Student: The target is a response regulator receiver protein from Desulfotignum: MGLKILLVDDEQEFVETLSERLQMRDMDTHAVFDGKTALAQVQSHPPQVLIIDLKMPGMDGIQVLQQVKQTHPFIQVIVLTGHGSEKDRKTCMDLGAYAYFQKPVDIDQLNTAIRQSHEKTLTDPRDSMGFGRPVDKGFYQP

The starting binder is: MTPVEYKRRAVRRAARKGRSYPEAAALWYLVLELIHEGDKKGAREEIEKLKEVFKKLKKEGEKMNFDLIIKTLEELANQ

Computed backbone of the complex, before any changes:
């Protein structure tokens, strides 16, 4: 069964195209176009991975990230933005984003990040042997 | 295997490994799947187990808003 992905970006044609490309990679994607709708969708139909843009009219992506991690901490959040500063990246990572990408993004790299972010919430068989492997909260850039 | 059965297996695996964070995550996803399938009673039962794992996470120093997470799940399970 494919991973449930919520895409949030006010650039509708871009996010619909990205959604189609992820669906071709066996993901169950849904796209919304503003932060308020995204939060409503998270509450009613929580995804496993949330992909958000930062610069949106009204509620920006940092606000969405913060609220989602406060109430739904097991949802993995990946930031994908065309406009962002190093300060924005640091803020997002400190708030618990799994990864931060600038547009344009390689679809295979994004697919890998999505799948790896979900693996963070699962038991790794090697972890049961006392191996402590910190989950990477690193910046991933194409 | 049904989605619920798959997620129950994930919960059992996480519980056997003794790591509270993965166990809490697995239970959280199981609750959501039970709600999705309309099994409200099953969801409420698993929410109680999640509360117990949250007590462990709190003692381990995890800084989640545990009460809000549980409230959100209970609201979904009672709709």

Tutor: Everything said here about structures and binding comes from computation, not measurement.

Student: The first step makes E75T and L76H in the binder's fourth helix. Glu75 has no steady contact, and Leu76 grazes the target's Gln43. Should binding hold, rise or fall?

Tutor: It is likely to hold, and the parent sequence stays. The pose shifts and His76 hydrogen-bonds to Gln43, while Thr75 finds no partner. The binder's Met64 leaves the target's Pro73, so gains and losses may cancel.

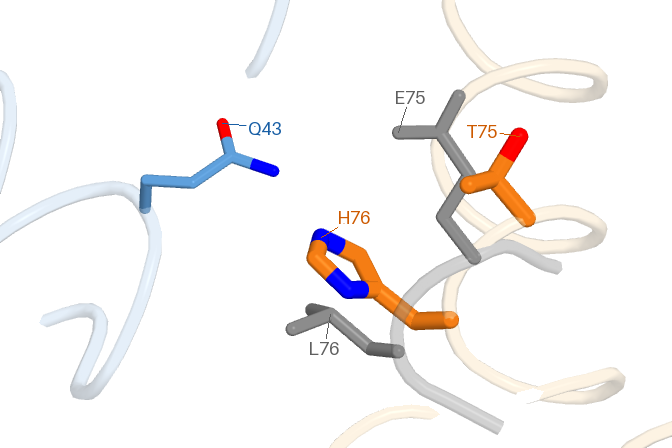
L76H and E75T with the target's Gln43, showing old side chains in gray, new ones in orange and target residues in blue. Dashes in these pictures mark polar contacts in a single prediction; only those that persist from model to model count as bonds in the text.

Student: In K17E with A24V, Lys17 of the first helix brushes the target's Ser128, and Ala24 of the second packs against its Phe74. Do these mutations undermine the parent sequence?

Tutor: Yes, predicted binding is worse, and no reliable pose emerges. Valine may crowd Phe74, but the charge reversal could also be responsible.

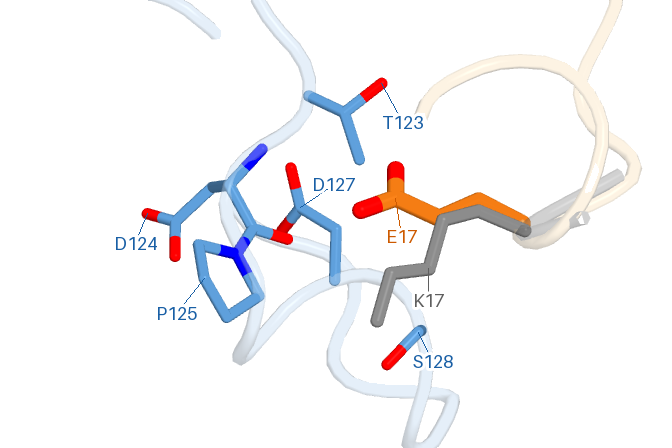
K17E laid onto the parent's pose, near the target's Asp124, Asp127 and Ser128.

Student: K17H with Y21G changes that lysine and the second helix's Tyr21, which rests on the target's Phe74. Is this an improvement?

Tutor: No, a predicted regression, again without a trustworthy pose. Glycine removes a ring from Phe74 and may loosen the helix, though His17 could contribute.

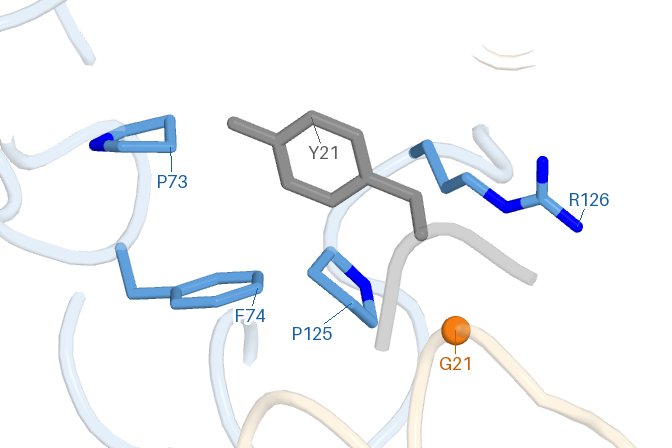
Y21G with the target's Pro73, Phe74, Pro125 and Arg126.

Student: P3W with A24K replaces the first helix's Pro3, on the target's Met1, and Ala24, on its Phe74. Is this predicted to bind better?

Tutor: No, worse, and the pose is too uncertain to read. Both side chains grow, so crowding is plausible at either site.

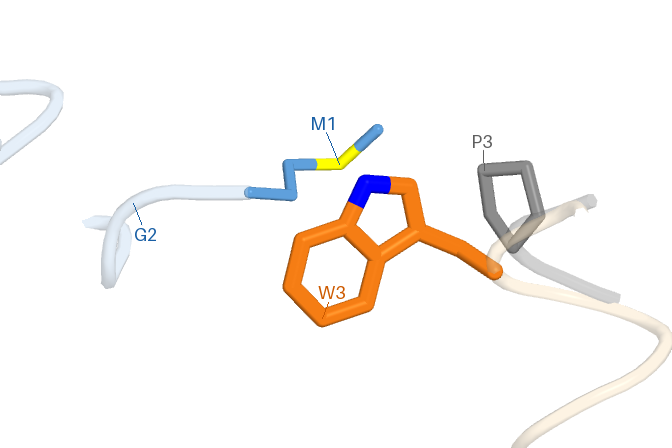
P3W laid onto the parent's pose, beside the target's Met1 and Gly2.

Student: L76N alone swaps the leucine grazing the target's Gln43. What is expected of binding?

Tutor: A likely gain, so this becomes the parent sequence. Asn76 still only grazes Gln43, which leaves the gain unexplained locally. The pose shifts, bringing the binder's Tyr21 and Pro22 onto the target's Thr121 and Leu122, while contacts from Pro3 and Met64 are lost.

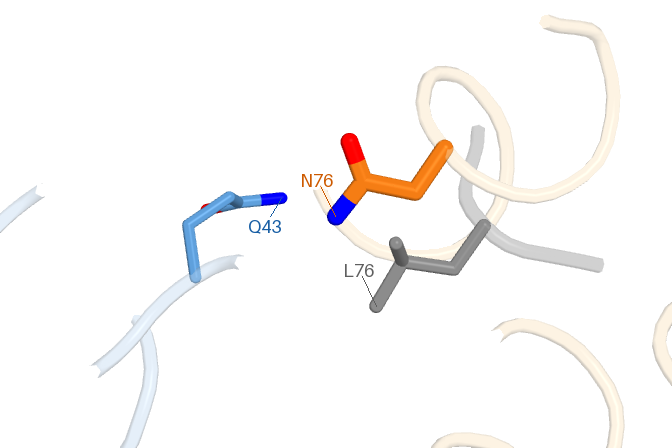
L76N beside the target's Gln43.

Student: Now K7Y and Y29F. Lys7 in the first helix has no steady partner, and Tyr29 in the second skims the target's Pro47, Gln48, Phe74 and Ile75. Does this set the design back?

Tutor: No, predicted binding improves greatly, and both mutations carry forward. Tyr7 packs against the target's Met1, His118 and Leu122 and hydrogen-bonds to Gln48 and His118. Phe29 settles on Gln48, Phe74 and His118. In the shifted pose, the binder's Tyr6 reaches Met1 and Leu122, and its Glu33 forms a salt bridge with the target's Lys4. The new rings probably fill this patch together, though their shares cannot be separated.

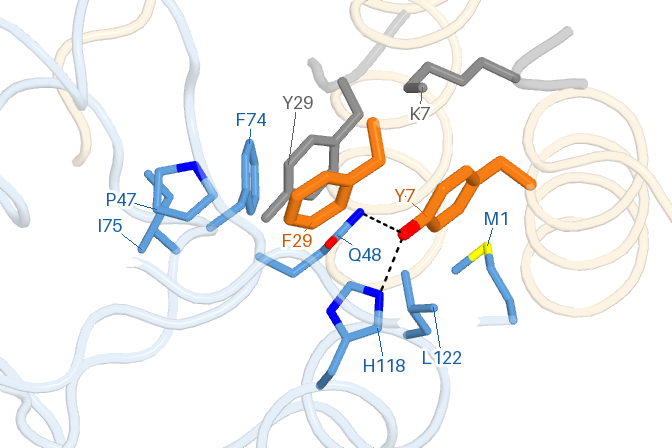
Y29F and K7Y with the target's Met1, Gln48, Phe74, His118 and Leu122.

Student: P3S with Y7F alters Pro3, now barely on the target's Met1, and the tyrosine bonded to its Gln48 and His118. Does binding improve?

Tutor: No, it is predicted to regress. Ser3 remains marginal, and Phe7 keeps the packing but loses the hydrogen bonds. That suggests the hydroxyl matters, although P3S is not excluded.

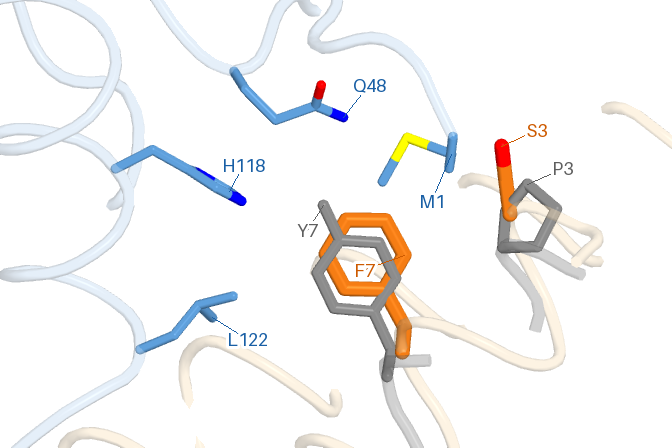
Y7F and P3S with the target's Met1, Gln48, His118 and Leu122.

Student: A24E changes only the alanine against the target's Phe74. Is this the better binder?

Tutor: No, it is predicted to be far worse. Glu24 still touches Phe74, but the binder's Tyr21 loses that contact, and its Arg19 loses a hydrogen bond to the target's Thr123 backbone. A larger, charged group probably fits badly against the ring. A need for something small would also fit the valine and lysine variants.

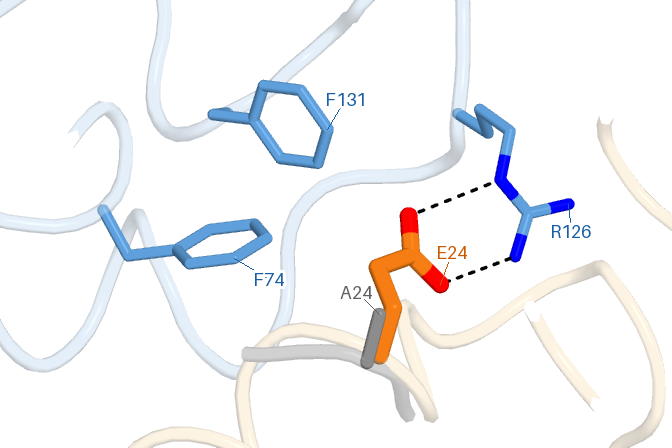
A24E with the target's Phe74, Arg126 and Phe131.

Student: In Y6I with A26L, Tyr6 lies on the target's Met1 and Leu122, and the second helix's Ala26 just reaches Leu122. Is binding kept, gained or lost?

Tutor: A large loss is likely. Leu26 packs on Leu122, but Ile6 has no steady contact, and the pose moves, pulling the binder's Tyr7 off Met1 and Pro22 off Thr123. Either the missing ring or the added bulk could be the cause.

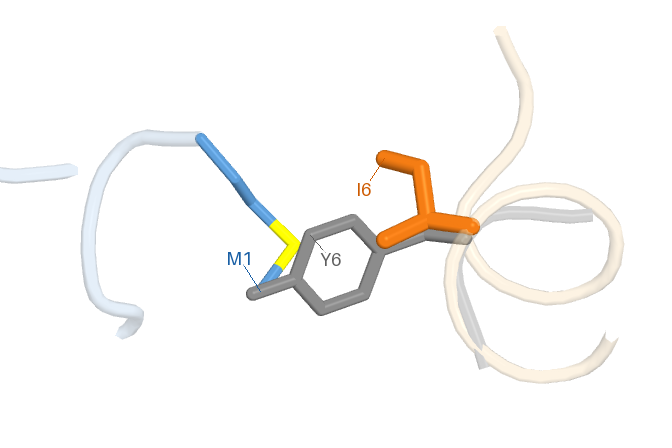
Y6I near the target's Met1, with the old binder laid onto the new pose.

Student: Next come F29M, F54L and L68F. Phe29 contacts the target's Gln48, Phe74 and His118, Phe54 in the third helix meets Phe74, and Leu68 in the fourth meets Thr71. Do they undermine the parent sequence?

Tutor: Yes, severely, in the prediction. The pose shifts, with Met29 on His118, Thr121 and Leu122, Leu54 hardly reaching Phe74, and Phe68 still on Thr71. Taking aromatic rings away from Phe74 is a plausible cause, even though the binder's Phe66 moves onto it.

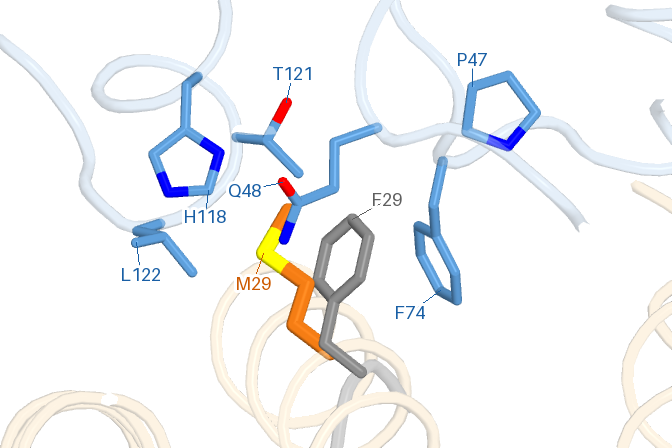
F29M with the target's Gln48, Phe74, His118, Thr121 and Leu122.

Student: R19L comes with W28K. The loop residue Arg19 bonds to the target's Thr123 backbone, pairs with Asp124 and packs on Pro125. Trp28 in the second helix covers the target's His72, Phe74 and Ile75. Any improvement?

Tutor: No, a large predicted regression. Leu19 retains only Pro125, and Lys28 only Phe74. A charged lysine probably suits this largely nonpolar patch poorly, though the arginine's polar contacts go too.

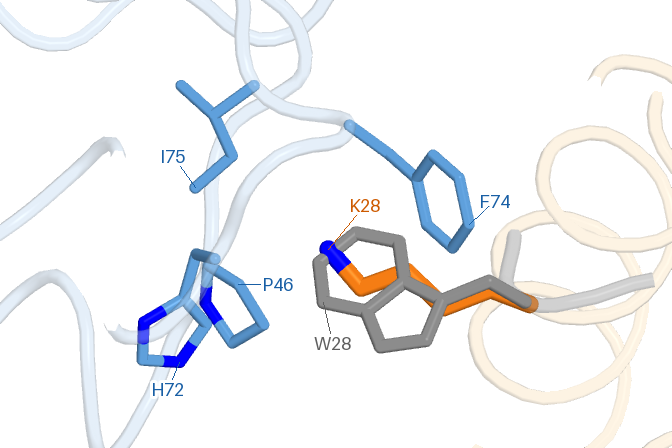
W28K with the target's Pro46, His72, Phe74 and Ile75.

Student: W28Y with T72Q changes that tryptophan and the fourth helix's Thr72, which grazes the target's Gln43. Is the variant predicted to bind better?

Tutor: Yes, and it becomes the parent sequence. Tyr28 packs only on Phe74, while Gln72 hydrogen-bonds to the target's Gln43 and His72. Tryptophan's breadth is apparently dispensable, and the longer glutamine may help by reaching polar neighbors. Neither earns the credit alone.

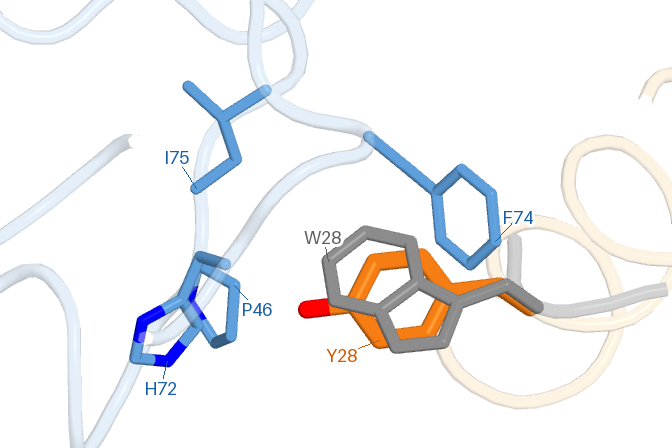
W28Y with the target's Pro46, His72, Phe74 and Ile75.

Student: F29L alone removes the ring on the target's Gln48, Phe74 and His118. Which way is binding expected to go?

Tutor: Sharply down. Leu29 touches His118 and Leu122 but gives up Gln48 and Phe74, much as methionine did. Being hydrophobic seems insufficient here, as the flat ring probably spans the site better.

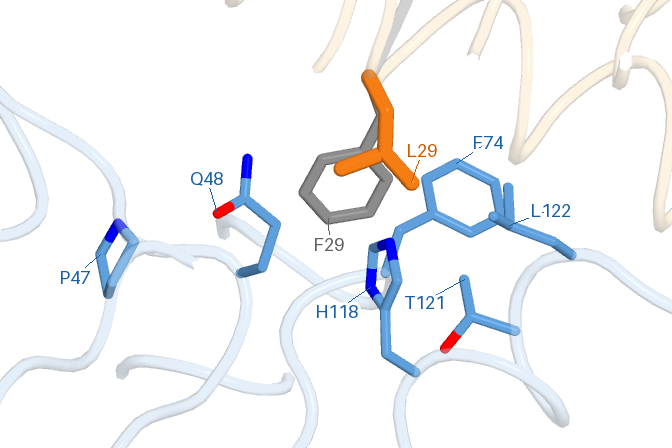
F29L with the target's Gln48, Phe74, His118 and Leu122.

Student: K17R replaces a lysine now brushing the target's Asp127. Does it cost anything?

Tutor: No, it is predicted to keep pace, and the parent sequence stays. Arg17 has no steady partner, and the binder's Arg19 loses its salt bridges to the target's Asp124 and Asp127, suggesting those add little.

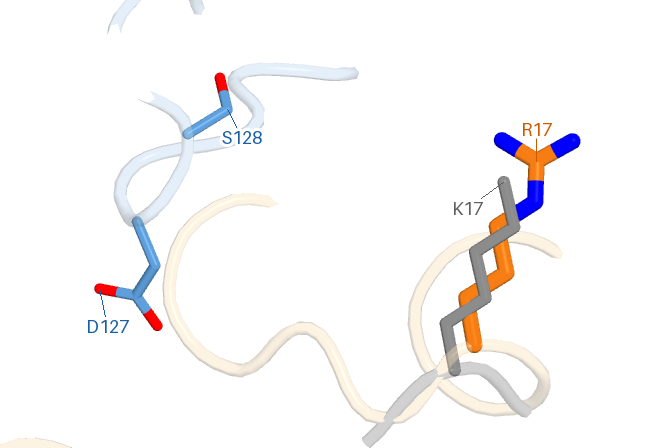
K17R near the target's Asp127 and Ser128.

Student: Consider R13K, A25K and M64V. Arg13 in the first helix skims the target's Glu119, Leu122 and Thr123. Ala25 in the second sits on its Phe74 and Thr121, and the loop residue Met64 on its Pro73 and Phe74. Is this an advance?

Tutor: No, a large regression is predicted. Lys13 has no steady contact, and Val64 moves to the target's Phe131. Lys25 adds hydrogen bonds to Thr121 and the His118 backbone, but burying a charge where alanine fitted may cost more than they return. Losing methionine from Phe74 could also hurt.

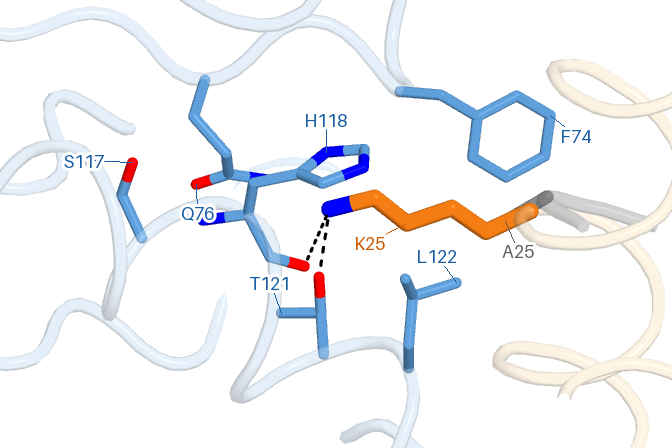
A25K with the target's Phe74, His118, Thr121 and Leu122.

Student: Then M1P, R19Y and N76L. The binder's Met1 has no steady contact, Arg19 pairs with the target's Asp124 and Asp127, and Asn76 skims its Gln43, Ser44 and Pro46. Is this the better binder?

Tutor: Yes, it is predicted better, and all three carry forward. Pro1 makes no steady contact, Tyr19 and the binder's Pro22 pack on the target's Pro125, and Leu76 rests on Ser44 and Pro46. Nonpolar packing may outweigh the lost salt bridges. Leucine lost to asparagine earlier, so its value may depend on the pose, or the other mutations may supply the gain.

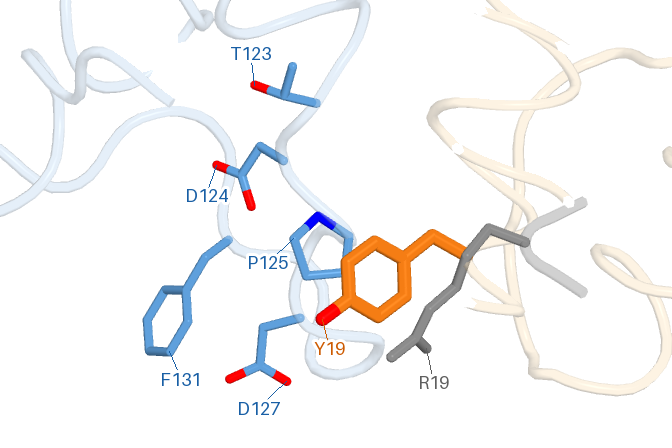
R19Y with the target's Thr123, Asp124, Pro125 and Asp127.

Student: F29L, E33A and E60Q change the ring on the target's Gln48, Phe74 and His118, the second helix's glutamate paired with its Lys4, and a third-helix glutamate with no steady partner. Is binding likely to hold, rise or fall?

Tutor: It is likely to fall. Leu29 again abandons Gln48 and Phe74, Ala33 loses the salt bridge, and Gln60 only grazes the target's Ser128. F29L hurt by itself, so the salt bridge's worth remains unclear.

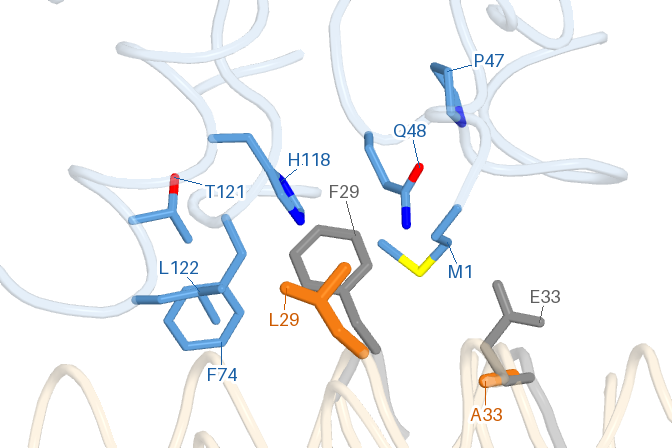
F29L and E33A with the target's Met1, Gln48, Phe74, His118 and Leu122.

Student: Y7K with A26R replaces the tyrosine on the target's Gln48, His118 and Leu122, and the alanine just reaching Leu122. Does that undermine the parent sequence?

Tutor: Yes, predicted binding is far worse. Lys7 merely brushes Gln48. Arg26 packs on Leu122 and bonds to its backbone, but the binder's Tyr6 comes off Leu122. Losing Tyr7's ring and hydroxyl probably matters, and bulk at 26 may add to the damage.

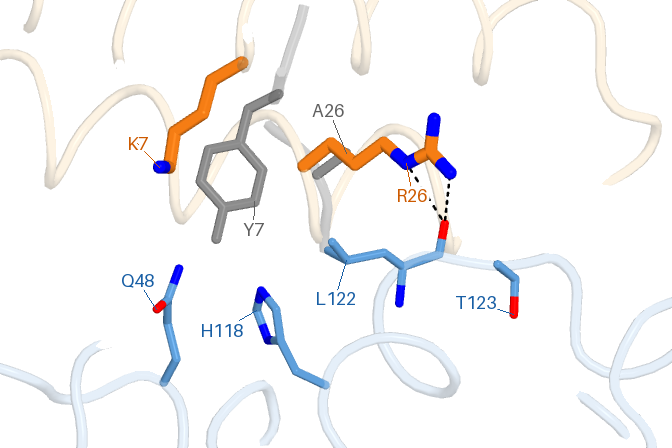
Y7K and A26R with the target's Gln48, His118, Leu122 and Thr123.

Student: Which design is best overall?

Tutor: The one carrying M1P, K7Y, R19Y, W28Y, Y29F and T72Q, with Leu76 restored. It is predicted to bind far better than the start, with a confidently modelled interface: PTPVEYYRRAVRRAARKGYSYPEAAALYFLVLELIHEGDKKGAREEIEKLKEVFKKLKKEGEKMNFDLIIKQLEELANQ

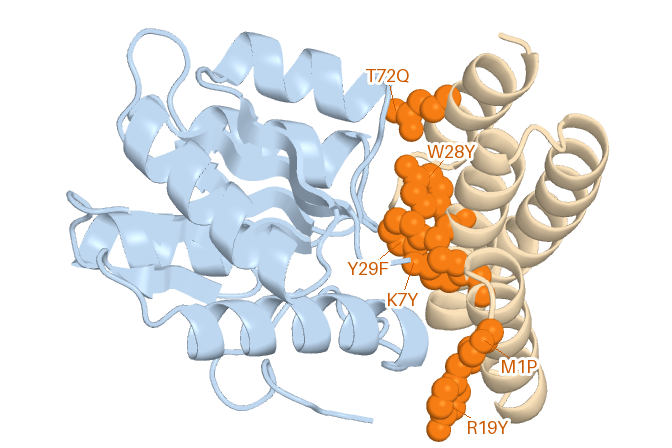
The final complex, with the target pale blue, the binder pale orange and side chains that differ from the start as orange spheres.

Student: What does this target want from a binder?

Tutor: The predictions favor surrounding its Phe74 with the binder's aromatic residues at 21, 28, 29 and 54, methionine at 64, and small alanines at 24 and 25. They favor phenylalanine at 29, reaching the target's Gln48 and His118, and tyrosine at 7, hydrogen-bonding to both. The binder's Tyr6 and Pro22 cover Leu122, Tyr19 rests on Pro125, and Gln72 and Leu76 offer polar and nonpolar contact at the edge.

The clearest things to avoid are leucine at 29 and glutamate at 24. With less certainty, since those mutations came in groups, the predictions also disfavor bulk or charge at 24, 25 and 26, and losing the rings at 6, 7, 21 and 28.